# Designing a minibinder against bacterial GrpE

The target is GrpE, the nucleotide exchange factor of the chaperone DnaK: MDDDEKNKDYEEAEMSQEECVKCAEYKDGWKRALADYQNLQKDLARERINMRASAHEEIVSKLITAIDHFEQALSHILEENAFTKGIRLIKQEIESVLASVGAVQYGEVGESYDPHLHESVEERSDQEKKDNEILEVKRSGWKLNGKVLRPAQVVVKSDV

The starting binder has 63 residues and two helices: DEDDDWFEEIIEFAEYALEFLEKSSNEDTDEEFKEFIEKLKKDLKEILEELSEYIEEEDRDER

Modelled complex:
Amino acid sequence: MDDDEKNKDYEEAEMSQEECVKCAEYKDGWKRALADYQNLQKDLARERINMRASAHEEIVSKLITAIDHFEQALSHILEENAFTKGIRLIKQEIESVLASVGAVQYGEVGESYDPHLHESVEERSDQEKKDNEILEVKRSGWKLNGKVLRPAQVVVKSDV
Amino acid sequence: DEDDDWFEEIIEFAEYALEFLEKSSNEDTDEEFKEFIEKLKKDLKEILEELSEYIEEEDRDER
């Protein structure tokens, strides 16, 4: 009743040898596909991190603009009251949030001009100041995690 | 994610600040000050709008 099993045994043995060779080839192909998939997953994860960093920068930049407007409003105060004190508290809270995420304000008179950090909007002669010294700050600069978000706008002493 | 928590903190703060500015503003007489307060209100509204969009996108990406 099982003459066909004898033939199946030969076919299985022969297919088993061919399947072992094909199995090794498929395992190699599978390993390459798995490595490609894992590399793609790593690339996607990195891209998501970059997209979040870009979103954080946009929000931080808008908060910095609000800080500028708070400072402008506060510069017009002649007399303090409960409303202007509330405005100062709001500004302080925004500054605290900016500091907590690594945003750093920079650009002060007396610093050395650095074109990576500052934008010279005017040059002025001053015989008593150092070459490339910042004479005036028109607008503060800001960094986020070491990256310049906004250069300081400054007036620089002319070298020549 | 811990970085996303500050977005929600900023939203709550911006909503509080906007409410404060709208409720308190008209008793002061300085017109130049009022103009800067209106600019601040505009800034806060824009921040709230953008943060809402980014929080929704980040929640999807984390899921």

The target site is mostly helical. It offers nonpolar side chains such as I59, L63, F70, F83, I90 and V97, along with charged or polar ones such as R52, E58, K62 and H69.

All structures and binding outcomes here are computed, and none has been measured. Each design is made from, and compared with, the parent sequence, meaning the best one so far.

## Design 1: W6Y+I37F

What happens when each binder helix receives a new aromatic side chain?

Prediction: The modelled interaction gets weaker. Neither this design nor the start docks reliably, so contacts cannot explain the difference. Both mutations are dropped.

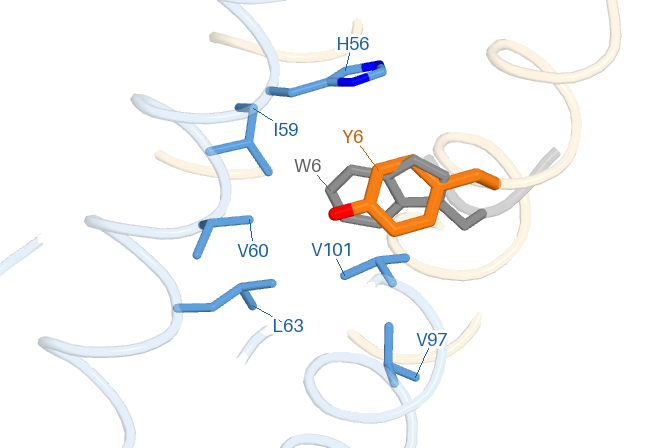
W6Y near target H56, I59, V60, L63, V97 and V101, with the old side chain gray, the new one orange and target residues blue. The close-ups each come from a single predicted structure, whose polar contacts are dashed; the text goes by what most predictions agree on, which may be fewer bonds.

## Design 2: L21K+E50F

Does it help to add a charge to helix 1 and remove one from helix 2?

Prediction: Computed binding weakens, and the start remains the parent sequence. The binder's placement is still too uncertain to suggest why.

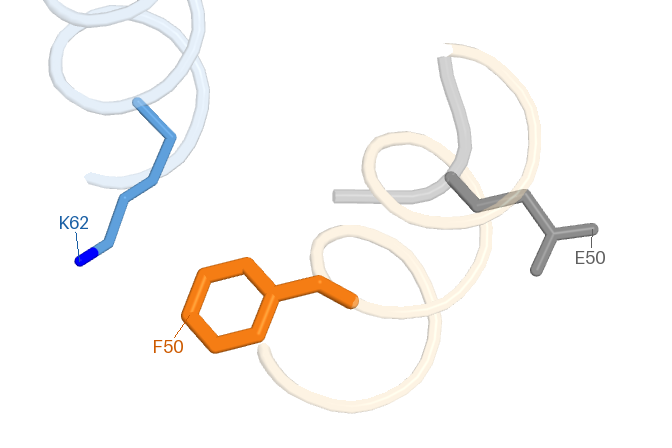
E50F beside target K62, with the old binder laid onto the new pose.

## Design 3: D1S+E32K+E50D

What comes of neutralizing one acid, reversing another's charge and shortening a third?

Prediction: The modelled interaction gets much stronger, and this becomes the parent sequence. The binder now has a well-defined position. Its D50 forms a salt bridge with target K62, despite the like charge of target E58 nearby. Binder K32 rests against target H76, while S1 only grazes target R52. The contacts along helix 2 may help to locate the binder, but no mutation can be credited alone.

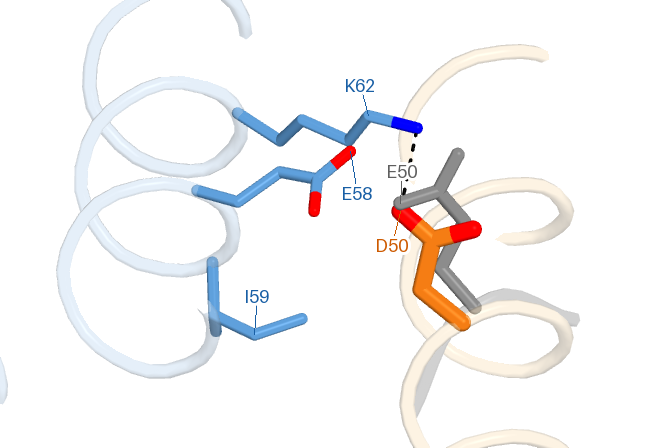
E50D with target E58, I59 and K62.

## Design 4: K42D

How does a single charge reversal in helix 2 fare?

Prediction: Binding strengthens in the model, and K42D is kept. Neither lysine nor aspartate touches the target consistently, and binder W6 loses its contact with target V97, so the contacts do not explain the gain.

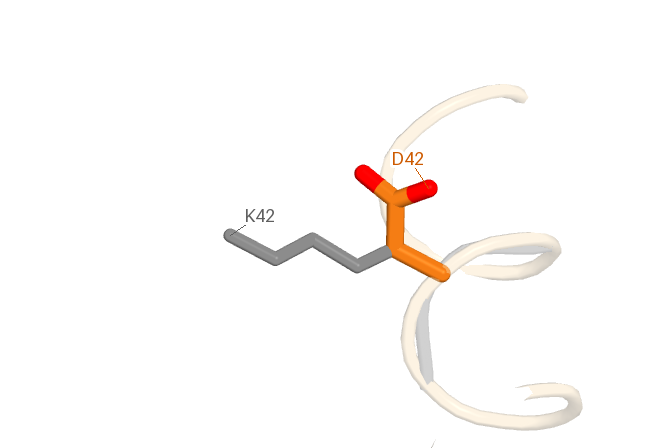
K42D, with no target residue close enough to be drawn.

## Design 5: S24G

What does glycine do in the loop between the binder's helices?

Prediction: The result is a stronger modelled interaction, so S24G joins the parent sequence. Serine lies against target F83, which glycine hardly reaches. Elsewhere, binder W6 regains target V97 and hydrogen-bonds to its backbone, while I10 loses target L63. A more flexible loop may let the helices settle differently.

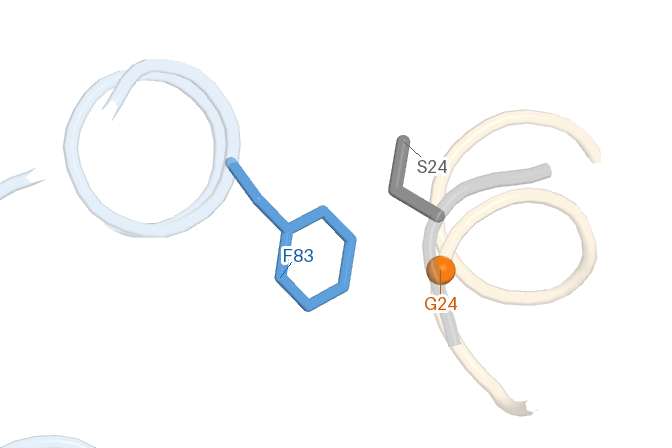
S24G beside target F83.

## Design 6: F13Y+A17Q+L40F

How does the interface respond to three larger side chains?

Prediction: The modelled interaction gets far weaker, and the mutations are discarded. In the parent sequence, F13 meets target I90, E93 and I94, A17 meets target I90, and L40 sits against target A66, H69 and F70. The variant has no reliable placement. Extra bulk or polarity may suit these largely nonpolar patches poorly.

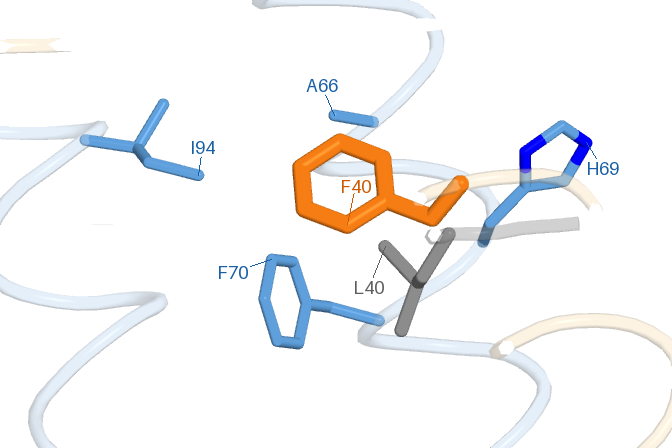
L40F laid onto the earlier pose, with target A66, H69, F70 and I94.

## Design 7: F7Y

Does a hydroxyl on binder F7 matter?

Prediction: Computed binding is about the same, and F7 stays. Tyrosine gives up the contact with target H56, and binder W6 loses its hydrogen bond to target V97. Meanwhile, binder Y54 leaves target R52, touches target I59 and hydrogen-bonds to target E58, which may offset those losses.

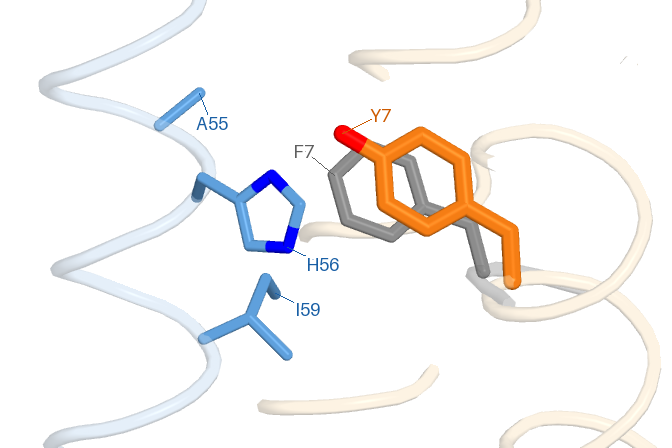
F7Y with target A55, H56 and I59.

## Design 8: F20M+F36H+Y54F

What follows from replacing three of the binder's interface aromatics?

Prediction: Predicted binding weakens sharply, leaving the parent sequence in place. Binder M20 retains target F83, G86 and I90 and adds I87. Binder H36 hydrogen-bonds to target Q72 but loses target H69 and H76, and F54 loses target R52. The smaller, more polar ring at 36 is a plausible cost, though the effects cannot be separated.

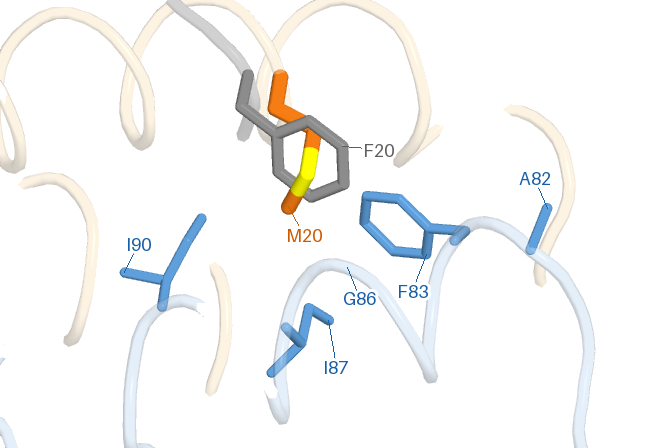
F20M with target A82, F83, G86, I87 and I90.

## Design 9: D30R+D50Q+Y54T

What if two acids are replaced and a tyrosine becomes threonine?

Prediction: A much weaker modelled interaction results, and nothing is carried forward. The binder no longer docks with confidence. Neutral glutamine cannot reproduce the salt bridge from D50 to target K62, and threonine lacks the ring that Y54 lays against target R52 and A55. Either could matter, as could the charge reversal at D30, which only brushes target H76.

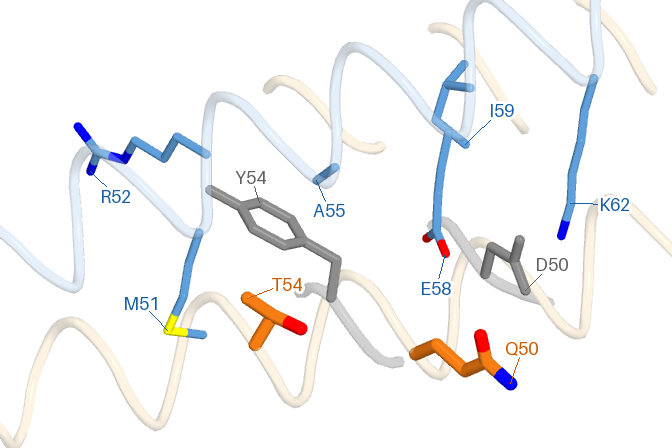
Y54T and D50Q laid onto the earlier pose, with target M51, R52, A55, E58, I59 and K62.

## Design 10: F20W+L40Q+E57L

How do a larger ring, a new amide and a new leucine fare together?

Prediction: They make the computed interaction far weaker and are dropped. No dependable pose remains. Glutamine puts a polar group where binder L40 meets target A66 and F70, and tryptophan may crowd the spot F20 occupies over target G86. Binder E57 has only a marginal contact with target M51 to lose.

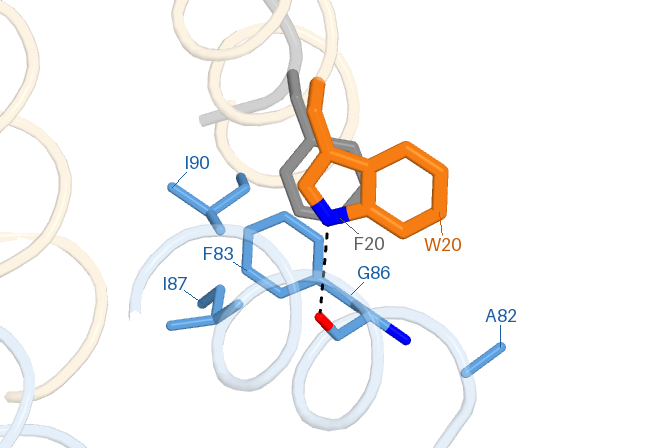
F20W with target A82, F83, G86, I87 and I90.

## Design 11: F13L+A17G

What happens when two residues a turn apart in helix 1 shrink?

Prediction: The modelled interaction gets stronger, and both mutations enter the parent sequence. Binder L13 keeps target E93 and I94 but releases I90, which G17 scarcely touches. Although W6 loses its hydrogen bond to target V97, binder F7, E9 and I10 gain target I59, V97 and L63, respectively. Less bulk may let helix 1 sit closer, a reading consistent with design 6.

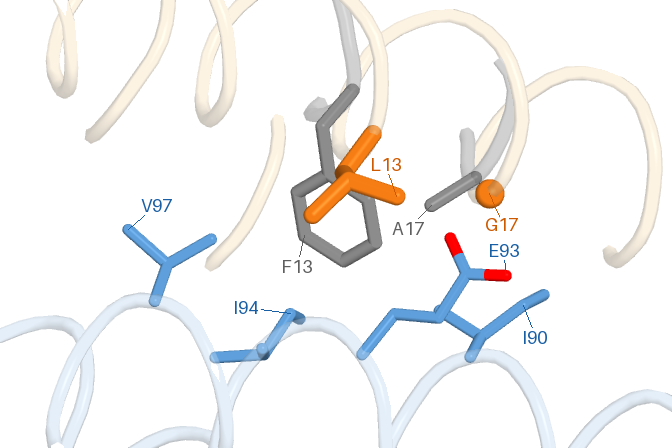
F13L and A17G with target I90, E93, I94 and V97.

## Design 12: L40Y+E46Q

What do a new tyrosine and a neutralized acid do in helix 2?

Prediction: Modelled binding becomes far weaker, so the parent sequence stands. The pose turns uncertain. Glutamine cannot form the salt bridge that binder E46 makes with target K62, and tyrosine may fit poorly where L40 meets target A66, H69 and F70. Every replacement of L40 accompanies a lost pose, though always alongside other mutations.

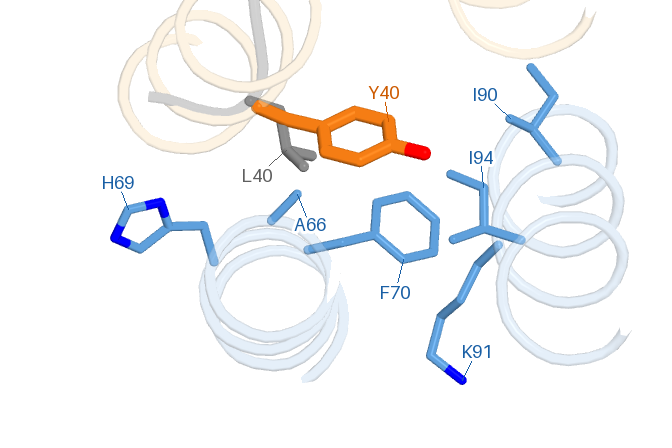
L40Y with target A66, H69, F70, I90, K91 and I94.

## Design 13: A14L+E27M+F36V

What is the effect of more bulk at 14, less at 36 and a methionine in the loop?

Prediction: The interaction weakens in the model, and the set is rejected. Binder L14 gains target L63 and I94, while M27 makes no lasting contact. However, V36 loses target H69 and H76, and binder F33 loses target I77 and T84. As in design 8, a smaller residue at 36 covers less of the target, which may outweigh the gains.

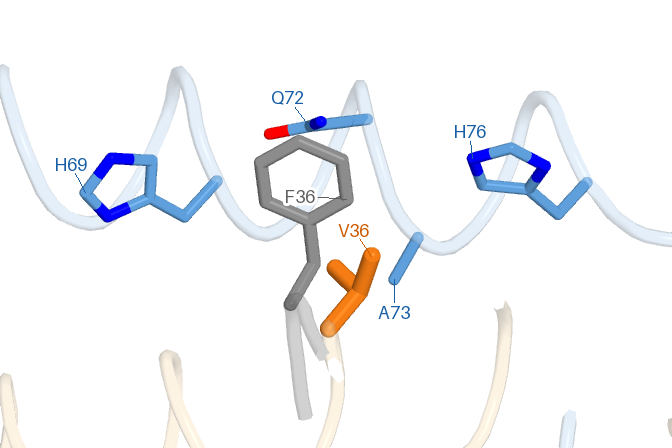
F36V with target H69, Q72, A73 and H76.

## Design 14: E27M

What does the loop methionine do alone?

Prediction: The modelled interaction holds roughly level, and E27 stays. Methionine reaches target F83, where glutamate has no stable contact, but binder L21 loses that same ring. One nonpolar contact seems to replace another.

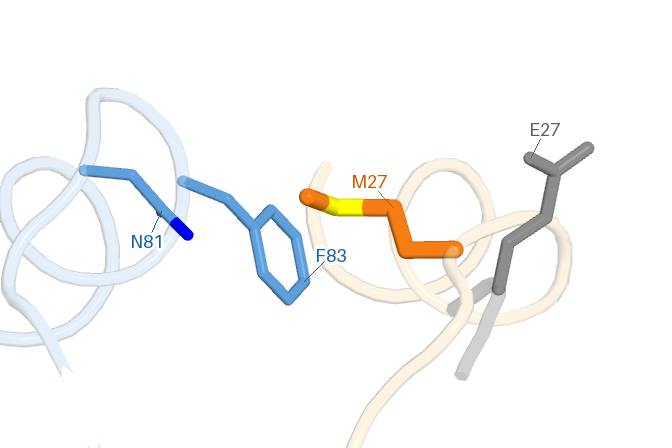
E27M with target N81 and F83.

## Design 15: F7M+D61E

Do a flexible side chain at 7 and a longer acid at 61 make a difference?

Prediction: Expected binding hardly changes, and neither is kept. Methionine covers target H56 and I59 as phenylalanine does, suggesting that a ring is optional here. Either acid at binder position 61 only skims target R48.

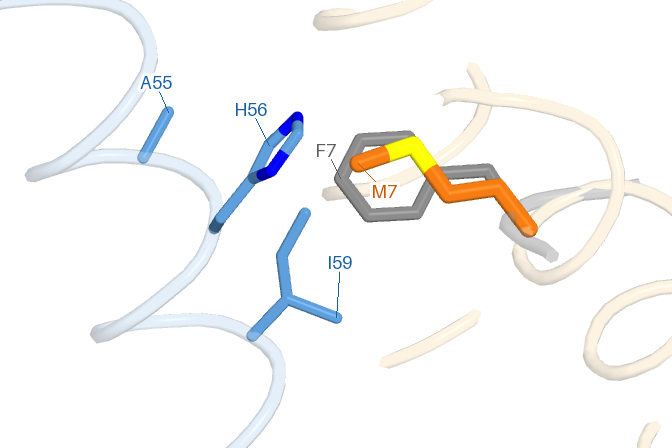
F7M with target A55, H56 and I59.

## Design 16: E58M

What if the binder's E58 becomes nonpolar?

Prediction: There is little change in the computed interaction, so glutamate remains. A salt bridge with target R52 gives way to methionine lying against target R48, apparently an even trade.

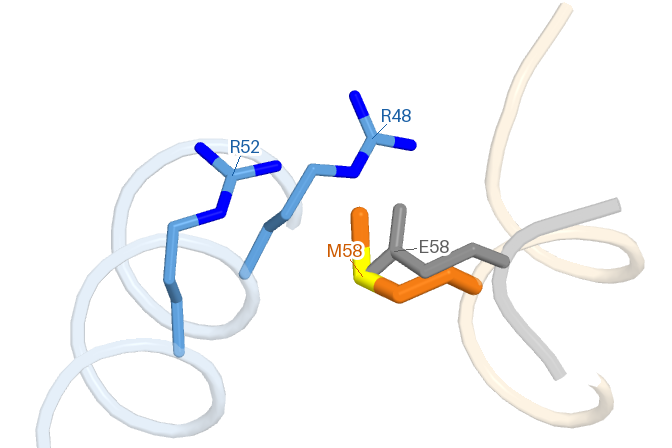
Binder E58M with target R48 and R52.

## Design 17: D3R

How does reversing a charge near the binder's N-terminus play out?

Prediction: Modelled binding is essentially unchanged, and D3 is retained. Aspartate just grazes target H56 and arginine just grazes target R52, so neither seems to contribute much.

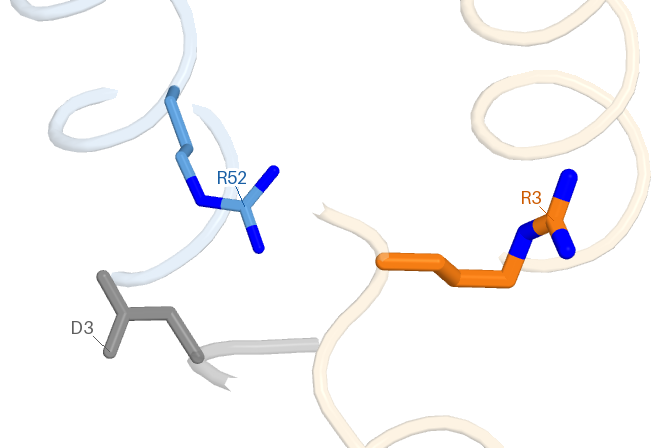
D3R near target R52, with the old binder laid onto the new pose.

## The final sequence

The best overall is design 11, which carries D1S+F13L+A17G+S24G+E32K+K42D+E50D. Its modelled interaction is much stronger than that of the start, and its interface is predicted with confidence.

Final binder: SEDDDWFEEIIELAEYGLEFLEKGSNEDTDEKFKEFIEKLKDDLKEILEDLSEYIEEEDRDER

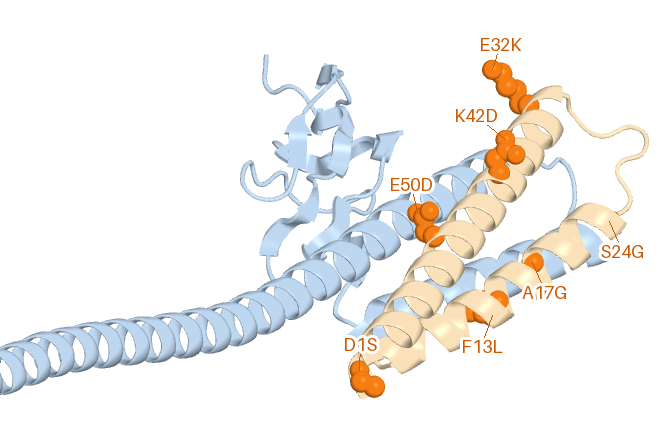
The final complex, with the target pale blue, the binder pale orange and side chains that differ from the start as orange spheres.

## What GrpE wants from a binder

The predictions favor a nonpolar face spanning both binder helices. On helix 1, W6 covers target I59, V60, V97 and V101, while F20 and L21 meet the patch around target F83. Leucine at 13 paired with glycine at 17 is preferred near target I90 and I94, as is glycine at loop position 24. On helix 2, the models favor phenylalanines at 33 and 36 around target A73, and leucine at 40 against target A66 and F70.

Polar contacts complete the predicted interface. Binder acids at 46 and 50 pair with target K62, D43 hydrogen-bonds to target H69, and Y54 hydrogen-bonds to target R52. Aspartate is also favored at binder position 42, for reasons the contacts do not reveal, while positions 3, 7, 27, 58 and 61 tolerate the substitutions tried.

The predictions argue against enlarging binder residues 13 and 17, shrinking F36, replacing F20, L40 or Y54, and neutralizing the acids that face target K62. Each warning comes from combined mutations, so it marks a likely risk rather than an isolated cause.